The target is the bacterial molybdopterin synthase catalytic subunit.

Target sequence: MFKITTEPIDVQAVNDVVKRPSDGAVVTFDGIVRDNFDGRAVHSLEYEAYAEMAEKKMAEIGAEVRNKFAVGEIAMVHRLGALGIGESSIVIAVAAPHRHAAFEACAYAMDRVKEEVPIWKKEFFDDGDAHWVNQN

Starting nanobody, numbered sequentially: QVKLEESGGGLVQAGGSLRLSCAASGRTSSINAVGWFRQTPGKERELVAAIIISDGETHYADSVKGRFTISRDNAKSTVYLQMNSLKPEDTAVYYCAAKLRGTFDSYWGPGTQVTVSS

The two are predicted to dock like this:
Amino acid sequence: MFKITTEPIDVQAVNDVVKRPSDGAVVTFDGIVRDNFDGRAVHSLEYEAYAEMAEKKMAEIGAEVRNKFAVGEIAMVHRLGALGIGESSIVIAVAAPHRHAAFEACAYAMDRVKEEVPIWKKEFFDDGDAHWVNQN
Amino acid sequence: QVKLEESGGGLVQAGGSLRLSCAASGRTSSINAVGWFRQTPGKERELVAAIIISDGETHYADSVKGRFTISRDNAKSTVYLQMNSLKPEDTAVYYCAAKLRGTFDSYWGPGTQVTVSS
């Protein structure tokens, strides 16, 4: 499962889709919206992408992870649109026979998503100001 | 890190053309993708065109397909939006945004106004 959605992510459903009887561990990364960025209080975030571009890149990463690590299934779901504090923006679940490979694969997958997947983020601050993230 | 600046906006009659430029400076080699967004007051922002820098793959909103073309000049670290057959509903502030490798952080330009008179 490699999905872009505009709906709230069902974290348990993502976790459940990777479970198999042959595996002894599932590692889940739940990327959530924080209440701050660069010392400023954040009210909400907005994520935008073309779903086809993003899903293709996530599927390629999933294949890479299954080739590189001793793991079973991997799933990745990223939410688009406006998100409030504490909502899940990305969920990655990795199942494996043994926990060590599941931990390593999940961390690697998240790093690769940040490397390759074309998703744009905009932050909305409590002072009423709205910036697309980072004017360095 | 990365700074973006749009140019090429202005006033144009319906049926006309404009070419927007998005010039990037700083650590431009880490840019993975560039998108053009537009926003009309009182409406949600729309992603109208995107390009993957490494392979040149492009996508367009249905509202602009066949009329707008996104392109890149990697030597100048510049991405363009050619807008043809402009309509009054294309009137908006246009923003370019860069997605960097290794982060979800995005860098945005200040925007350029495009006004299409009927």
């Amino acid at each position: 499962m490699f999905k872009i959605t505009t709906e709230p992510i069902d974290v348990q459903a993502v976790n459940d889709v990777v479970k198999r009887p042959s595996d002894g561990a599932v590692v889940t990364f739940d990327g959530i919206v924080r209440d701050n960025f660069d010392g400023r209080a954040v009210h909400s975030l907005e994520y935008e992408a073309y779903a086809e571009m993003a899903e293709k890149k996530m599927a390629e990463i999933g294949a890479e992870v299954r080739n590189k690590f001793a793991v079973g299934e991997i799933a990745m779901v990223h939410r688009l649109g406006a998100l409030g504090i504490g909502e899940s923006s990305i969920v990655i679940a990795v199942a494996a026979p043994h926990r060590h490979a599941a931990f390593e694969a999940c961390a690697y997958a998240m790093d690769r998503v940040k490397e390759e997947v074309p998703i744009w983020k905009k932050e909305f601050f409590d002072d009423g100001d709205a910036h697309w993230v980072n004017q360095n | 890190q990365v700074k973006l600046e749009e140019s090429g906006g202005g006033l144009v009659q319906a049926g006309g053309s404009l070419r927007l430029s998005c010039a990037a400076s700083g650590r431009t080699s880490s840019i993975n993708a560039v998108g053009w967004f537009r926003q009309t007051p009182g409406k949600e922002r729309e992603l109208v065109a995107a390009i993957i820098i490494s392979d040149g793959e492009t996508h367009y909103a249905d509202s602009v397909k066949g009329r707008f073309t996104i392109s890149r000049d990697n030597a100048k670290s510049t991405v363009y939006l050619q807008m043809n057959s402009l309509k009054p509903e294309d009137t908006a502030v246009y923003y370019c945004a860069a997605k960097l490798r290794g982060t979800f952080d995005s860098y945005w330009g200040p925007g350029t106004q495009v006004t299409v008179s009927s």

All structures and outcomes here are computed, not measured, with each effect judged by comparing predicted interfaces.

## Mutant 1: Ala50Ser + Arg101Gln

The binder's Ala50, in CDR2, rests against target Tyr50 and Trp120, while Arg101, in CDR3, touches target Glu115. What happens with a hydroxyl added and a charge removed?

Result: The pair is predicted to be deleterious, and the starting design remains the working design. No reliable pose emerges, so neither mutation can be singled out.

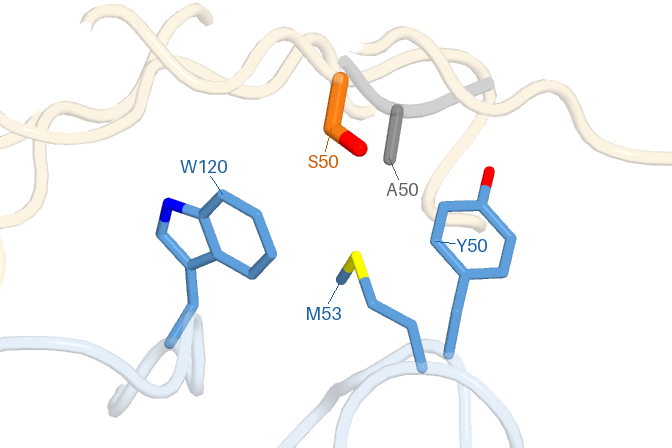
Ala50Ser near target Tyr50, Met53 and Trp120, with the old side chain gray, the new one orange and target residues blue. The close-ups each come from a single predicted structure, whose polar contacts are dashed; a bond that most other predictions lack is treated as absent in the text.

## Mutant 2: Ala97Gly

The backbone of CDR3's Ala97 hydrogen-bonds to target Trp120. Does its methyl group matter?

Result: The mutation is predicted to be neutral and is not kept. Glycine makes the same bond, which needs no side chain.

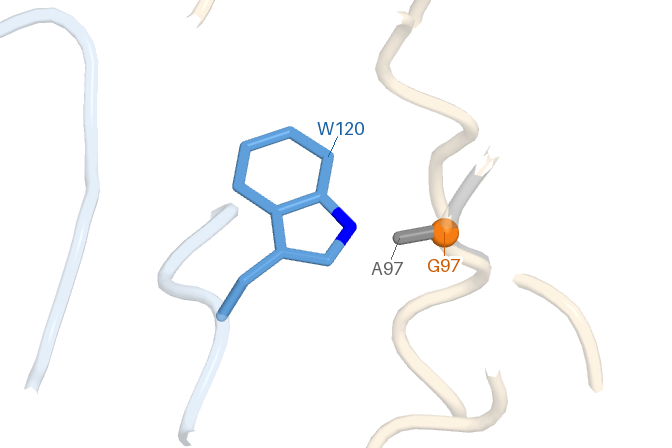
Ala97Gly beside target Trp120.

## Mutant 3: Gly102Arg

Gly102, in CDR3, shares a backbone hydrogen bond with target Lys114. What does a long, charged side chain do here?

Result: Predicted affinity hardly moves, and glycine stays. The backbone bond survives, and arginine adds no contact.

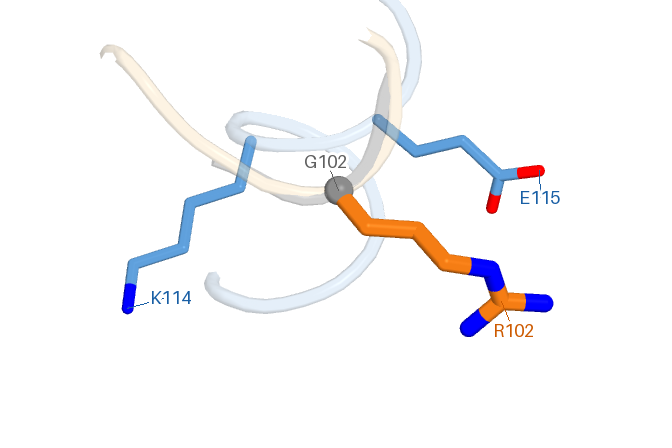
Gly102Arg with target Lys114 and Glu115.

## Mutant 4: Ile52Tyr + Leu100Arg

In CDR2, Ile52 lies against target Met53 and Pro118; in CDR3, Leu100 grazes target Lys114. How do larger, more polar residues fare?

Result: Predicted affinity rises, and this becomes the working design. Tyr52 keeps isoleucine's partners, reaches target Lys57, and hydrogen-bonds to the side chain and backbone of target Glu116. Binder Ala33 also gains target Pro118, while Arg100 remains peripheral. Tyrosine's ring and hydroxyl offer the likelier explanation, though neither mutation is tested alone.

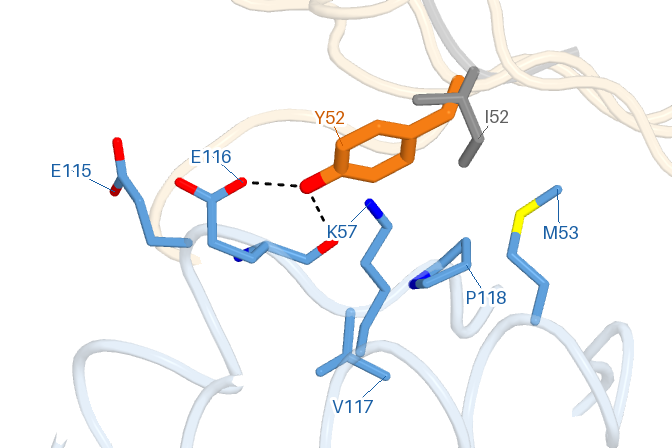
Ile52Tyr among target Met53, Lys57, Glu116 and Pro118.

## Mutant 5: Tyr52His + Asp105Asn

Tyr52 spans target Met53, Lys57, Glu116 and Pro118. CDR3's Asp105 touches target Phe37 and forms a salt bridge with Lys121. Can a smaller ring and an amide stand in?

Result: The mutant ranks worse and is dropped. His52 loses target Met53 and the Glu116 side chain. Asn105 trades the salt bridge for hydrogen bonds to target Lys121 and Gln135, and binder Arg101 loses its salt bridge to target Glu116. Shorter reach, lost charge pairing or both may be responsible.

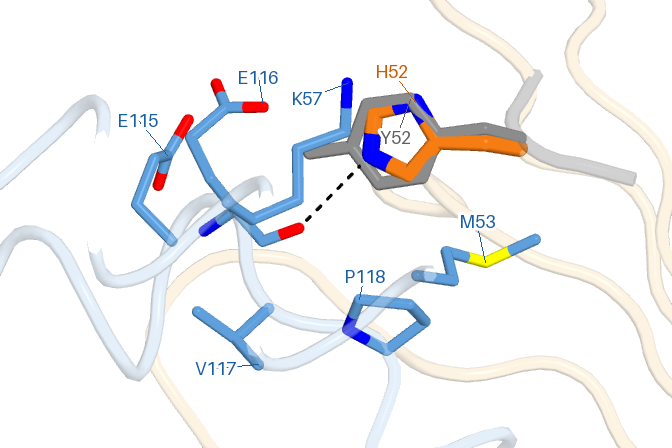
Tyr52His among target Met53, Lys57, Glu116 and Pro118.

## Mutant 6: Arg27Leu + Ala98Met

Arg27, in CDR1, has no consistent target partner, and CDR3's Ala98 only brushes target Trp120. Do such marginal positions count?

Result: The pair is predicted to improve binding, and both mutations are carried forward. Neither residue gains a contact, but binder Phe104 and Trp108 now hydrogen-bond to the backbone of target Lys121. This suggests an indirect effect on how CDR3 sits.

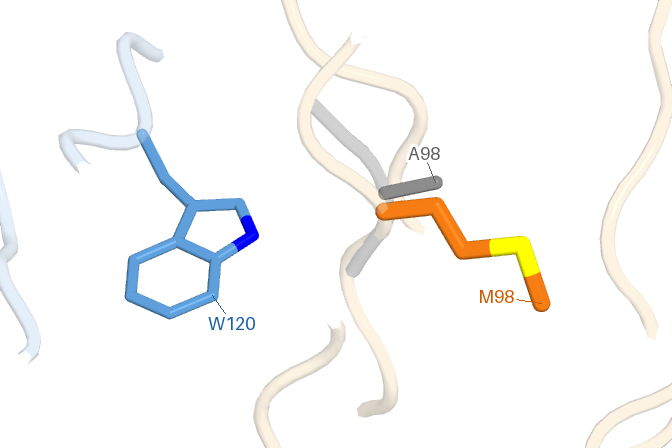
Ala98Met near target Trp120.

## Mutant 7: Met98Ala

Met98 makes only glancing contact with target Trp120. What if alanine returns while Leu27 stays?

Result: Predicted affinity falls, so Met98 is retained. Ala98 still brushes the tryptophan, but the newly gained bonds to target Lys121 vanish, as does the salt bridge from binder Arg45 to target Glu46. This isolates a contribution from methionine, perhaps as a support for the loop.

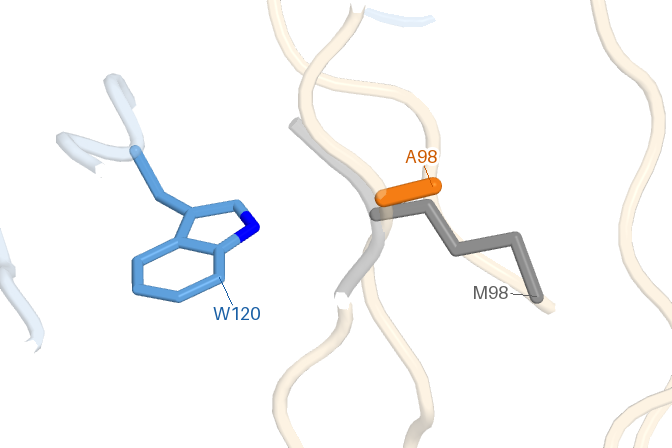
Met98Ala near target Trp120.

## Mutant 8: Gly102Arg + Thr103Ser

Both CDR3 residues hydrogen-bond through their backbones to target Lys114, and Gly102 also bonds to Glu115. What follows when both side chains change?

Result: The combination is predicted to be strongly deleterious and is discarded. Those bonds disappear, and binder Asn32 and Ala33 lose contacts too, suggesting a shifted loop. Gly102Arg was neutral in an earlier background, so the cause could be serine, the pairing or the new context.

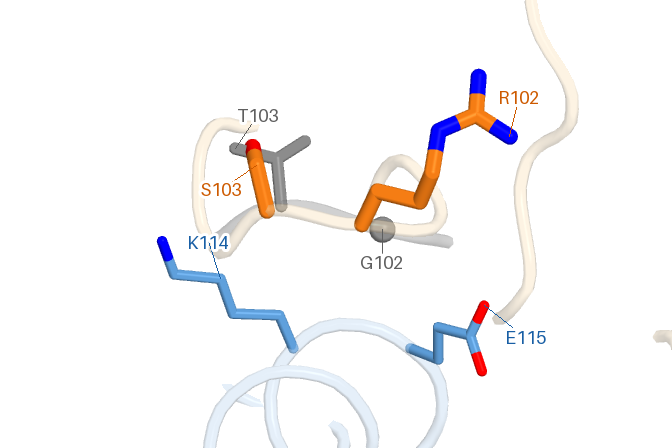
Gly102Arg + Thr103Ser beside target Lys114 and Glu115.

## Mutant 9: Phe104Ile

CDR3's Phe104 nestles against target His78, Val113 and Ile119, and its backbone bonds to Lys121. Is the aromatic ring needed?

Result: The mutant ranks about the same, and phenylalanine stays. Ile104 gives up those interactions and leans on target Lys114 and Lys121 instead, so a different hydrophobic fit apparently serves equally well.

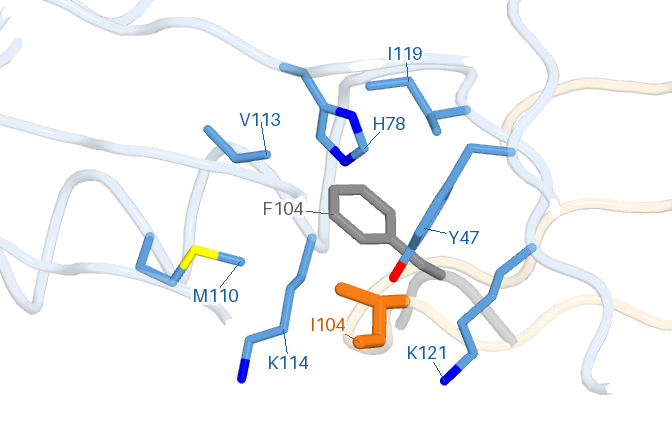
Phe104Ile amid target His78, Val113, Lys114, Ile119 and Lys121.

## Mutant 10: His59Leu + Ser106Tyr

CDR2's His59 touches target Tyr50. CDR3's Ser106 sits against target Trp120 and hydrogen-bonds to the Lys121 backbone. How does more hydrophobic surface suit these aromatic neighbors?

Result: The pair is predicted to impair binding severely and is set aside. No dependable pose is found. Tyrosine may crowd a site that fits serine, but His59Leu could also be responsible.

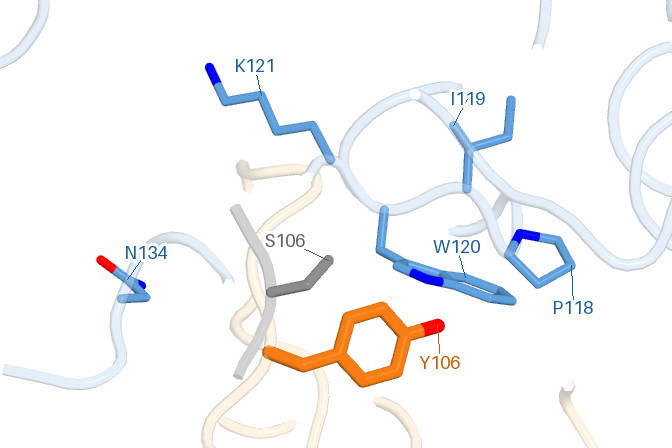
Ser106Tyr near target Pro118, Ile119, Trp120 and Lys121.

## Mutant 11: Asn32Leu

Asn32, in CDR1, hydrogen-bonds to the backbones of target Glu115 and Glu116. What comes of a side chain that cannot make such bonds?

Result: The mutation is predicted to be beneficial and joins the working design. Leu32 lies along target Glu115, Glu116 and Val117. Covering their nonpolar atoms seems to outweigh the lost bonds, even though binder Ala33 leaves target Pro118 and Phe104 loses its bond to target Lys121.

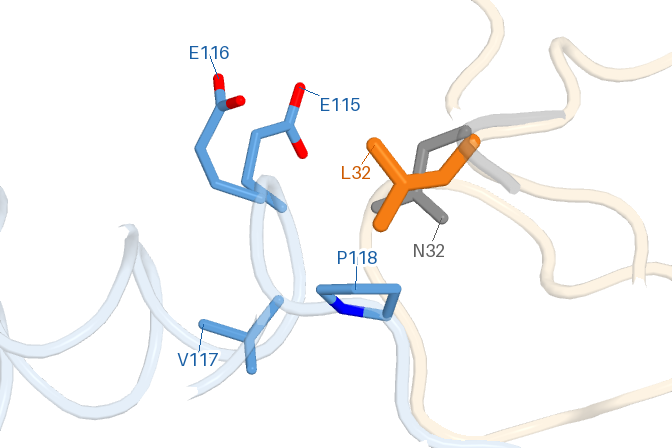
Asn32Leu along target Glu115, Glu116, Val117 and Pro118.

## Mutant 12: Ala33Lys

CDR1's Ala33 touches target Trp120, with Glu116 nearby. How does lysine fare here?

Result: Predicted affinity falls sharply, and alanine stays. With no trustworthy pose to inspect, one can only infer that the site lacks room for a long, charged side chain.

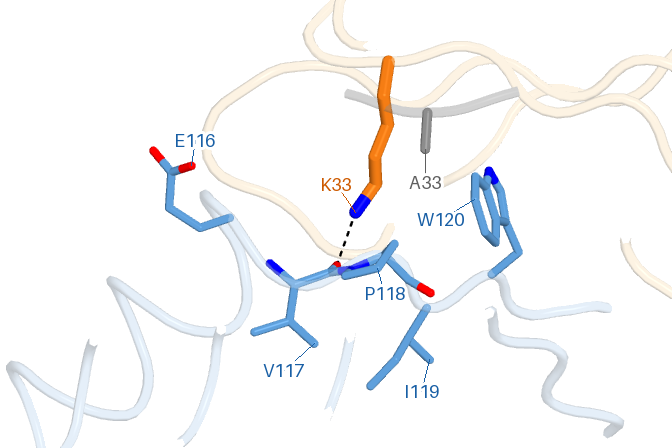
Ala33Lys near target Glu116, Pro118 and Trp120.

## Mutant 13: Arg101Glu

Arg101 forms salt bridges with target Glu115 and Glu116 and bonds to the Glu115 backbone. What does reversing its charge do?

Result: The mutant ranks far worse and is not adopted. Glu101 merely skims target Lys114 and Glu115, while binder Tyr52 loses Glu116 side-chain contact and Leu32 loses target Val117. Repulsion from the acidic patch probably unsettles the neighboring contacts.

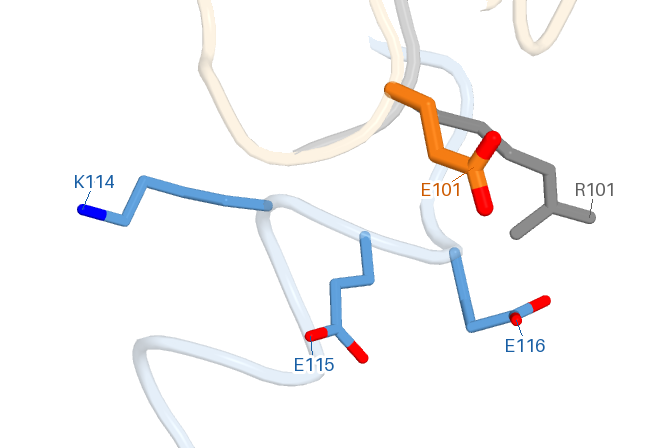
Arg101Glu facing target Lys114, Glu115 and Glu116.

## Mutant 14: Thr58Ser

The backbone of CDR2's Thr58 hydrogen-bonds to target Tyr50. Does removing a methyl group make a difference?

Result: The mutation is predicted to impair binding, so threonine remains. Ser58 has no lasting target contact, binder Leu47 bonds to target Tyr50 instead, and Tyr52 lets go of target Glu116. Threonine's branching may help hold CDR2 in place.

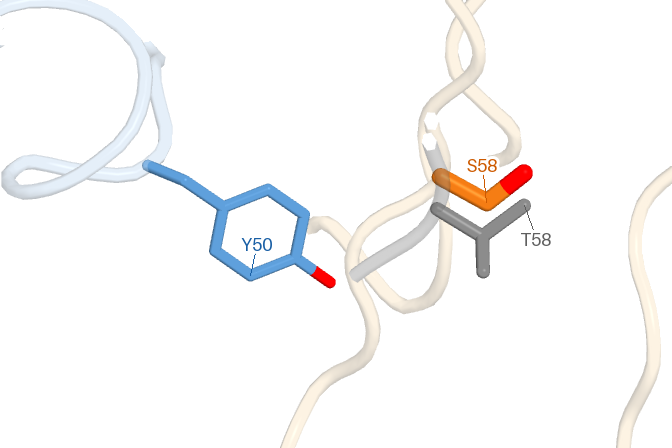
Thr58Ser beside target Tyr50.

## Mutant 15: Phe104Met

In the present working design, Phe104 contacts target Met110, Val113 and Lys114. How does a flexible, unbranched side chain compare?

Result: Predicted affinity rises, and the mutation is kept. Met104 retains target Met110 and Lys114, and binder Arg101 settles against target Glu115. Methionine may adapt to this surface better than phenylalanine or isoleucine, though the contacts alone do not explain the gain.

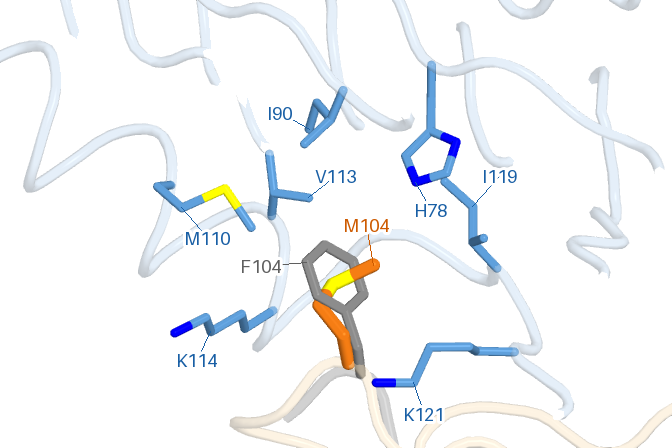
Phe104Met amid target Met110, Val113, Lys114 and Ile119.

## What the predictions favor

The best design overall carries Arg27Leu + Asn32Leu + Ile52Tyr + Ala98Met + Leu100Arg + Phe104Met. It ranks far better than the start, with a confidently modelled interface.

Final sequence: QVKLEESGGGLVQAGGSLRLSCAASGLTSSILAVGWFRQTPGKERELVAAIYISDGETHYADSVKGRFTISRDNAKSTVYLQMNSLKPEDTAVYYCAMKRRGTMDSYWGPGTQVTVSS

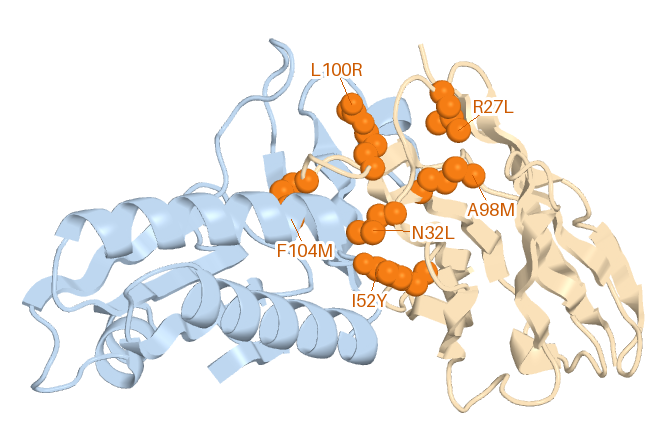
The final complex, with the target pale blue, the binder pale orange and changed side chains as orange spheres.

The interface centers on target Trp120, surrounded by binder Ala33, Phe37, Ala97, Lys99, Ser106 and Trp108. The predictions favor a small residue at binder position 33 and, less certainly, at 50 and 106.

Along target Glu115 to Pro118, they favor a positive charge at binder position 101, hydrophobic leucine at 32 and, probably, tyrosine at 52 to combine packing with hydrogen bonding. Against target Met110 and Lys114, flexible methionine is preferred at 104. Binder Arg45 and Asp105 pair with target Glu46 and Lys121, respectively.

Loop shape appears to matter too, favoring binder Met98, Thr58 and an intact Gly102–Thr103 segment. The changes to avoid are an acid at 101, lysine at 33, and mutations that pull CDR3's backbone away from target Lys114 or Tyr52 away from target Glu116.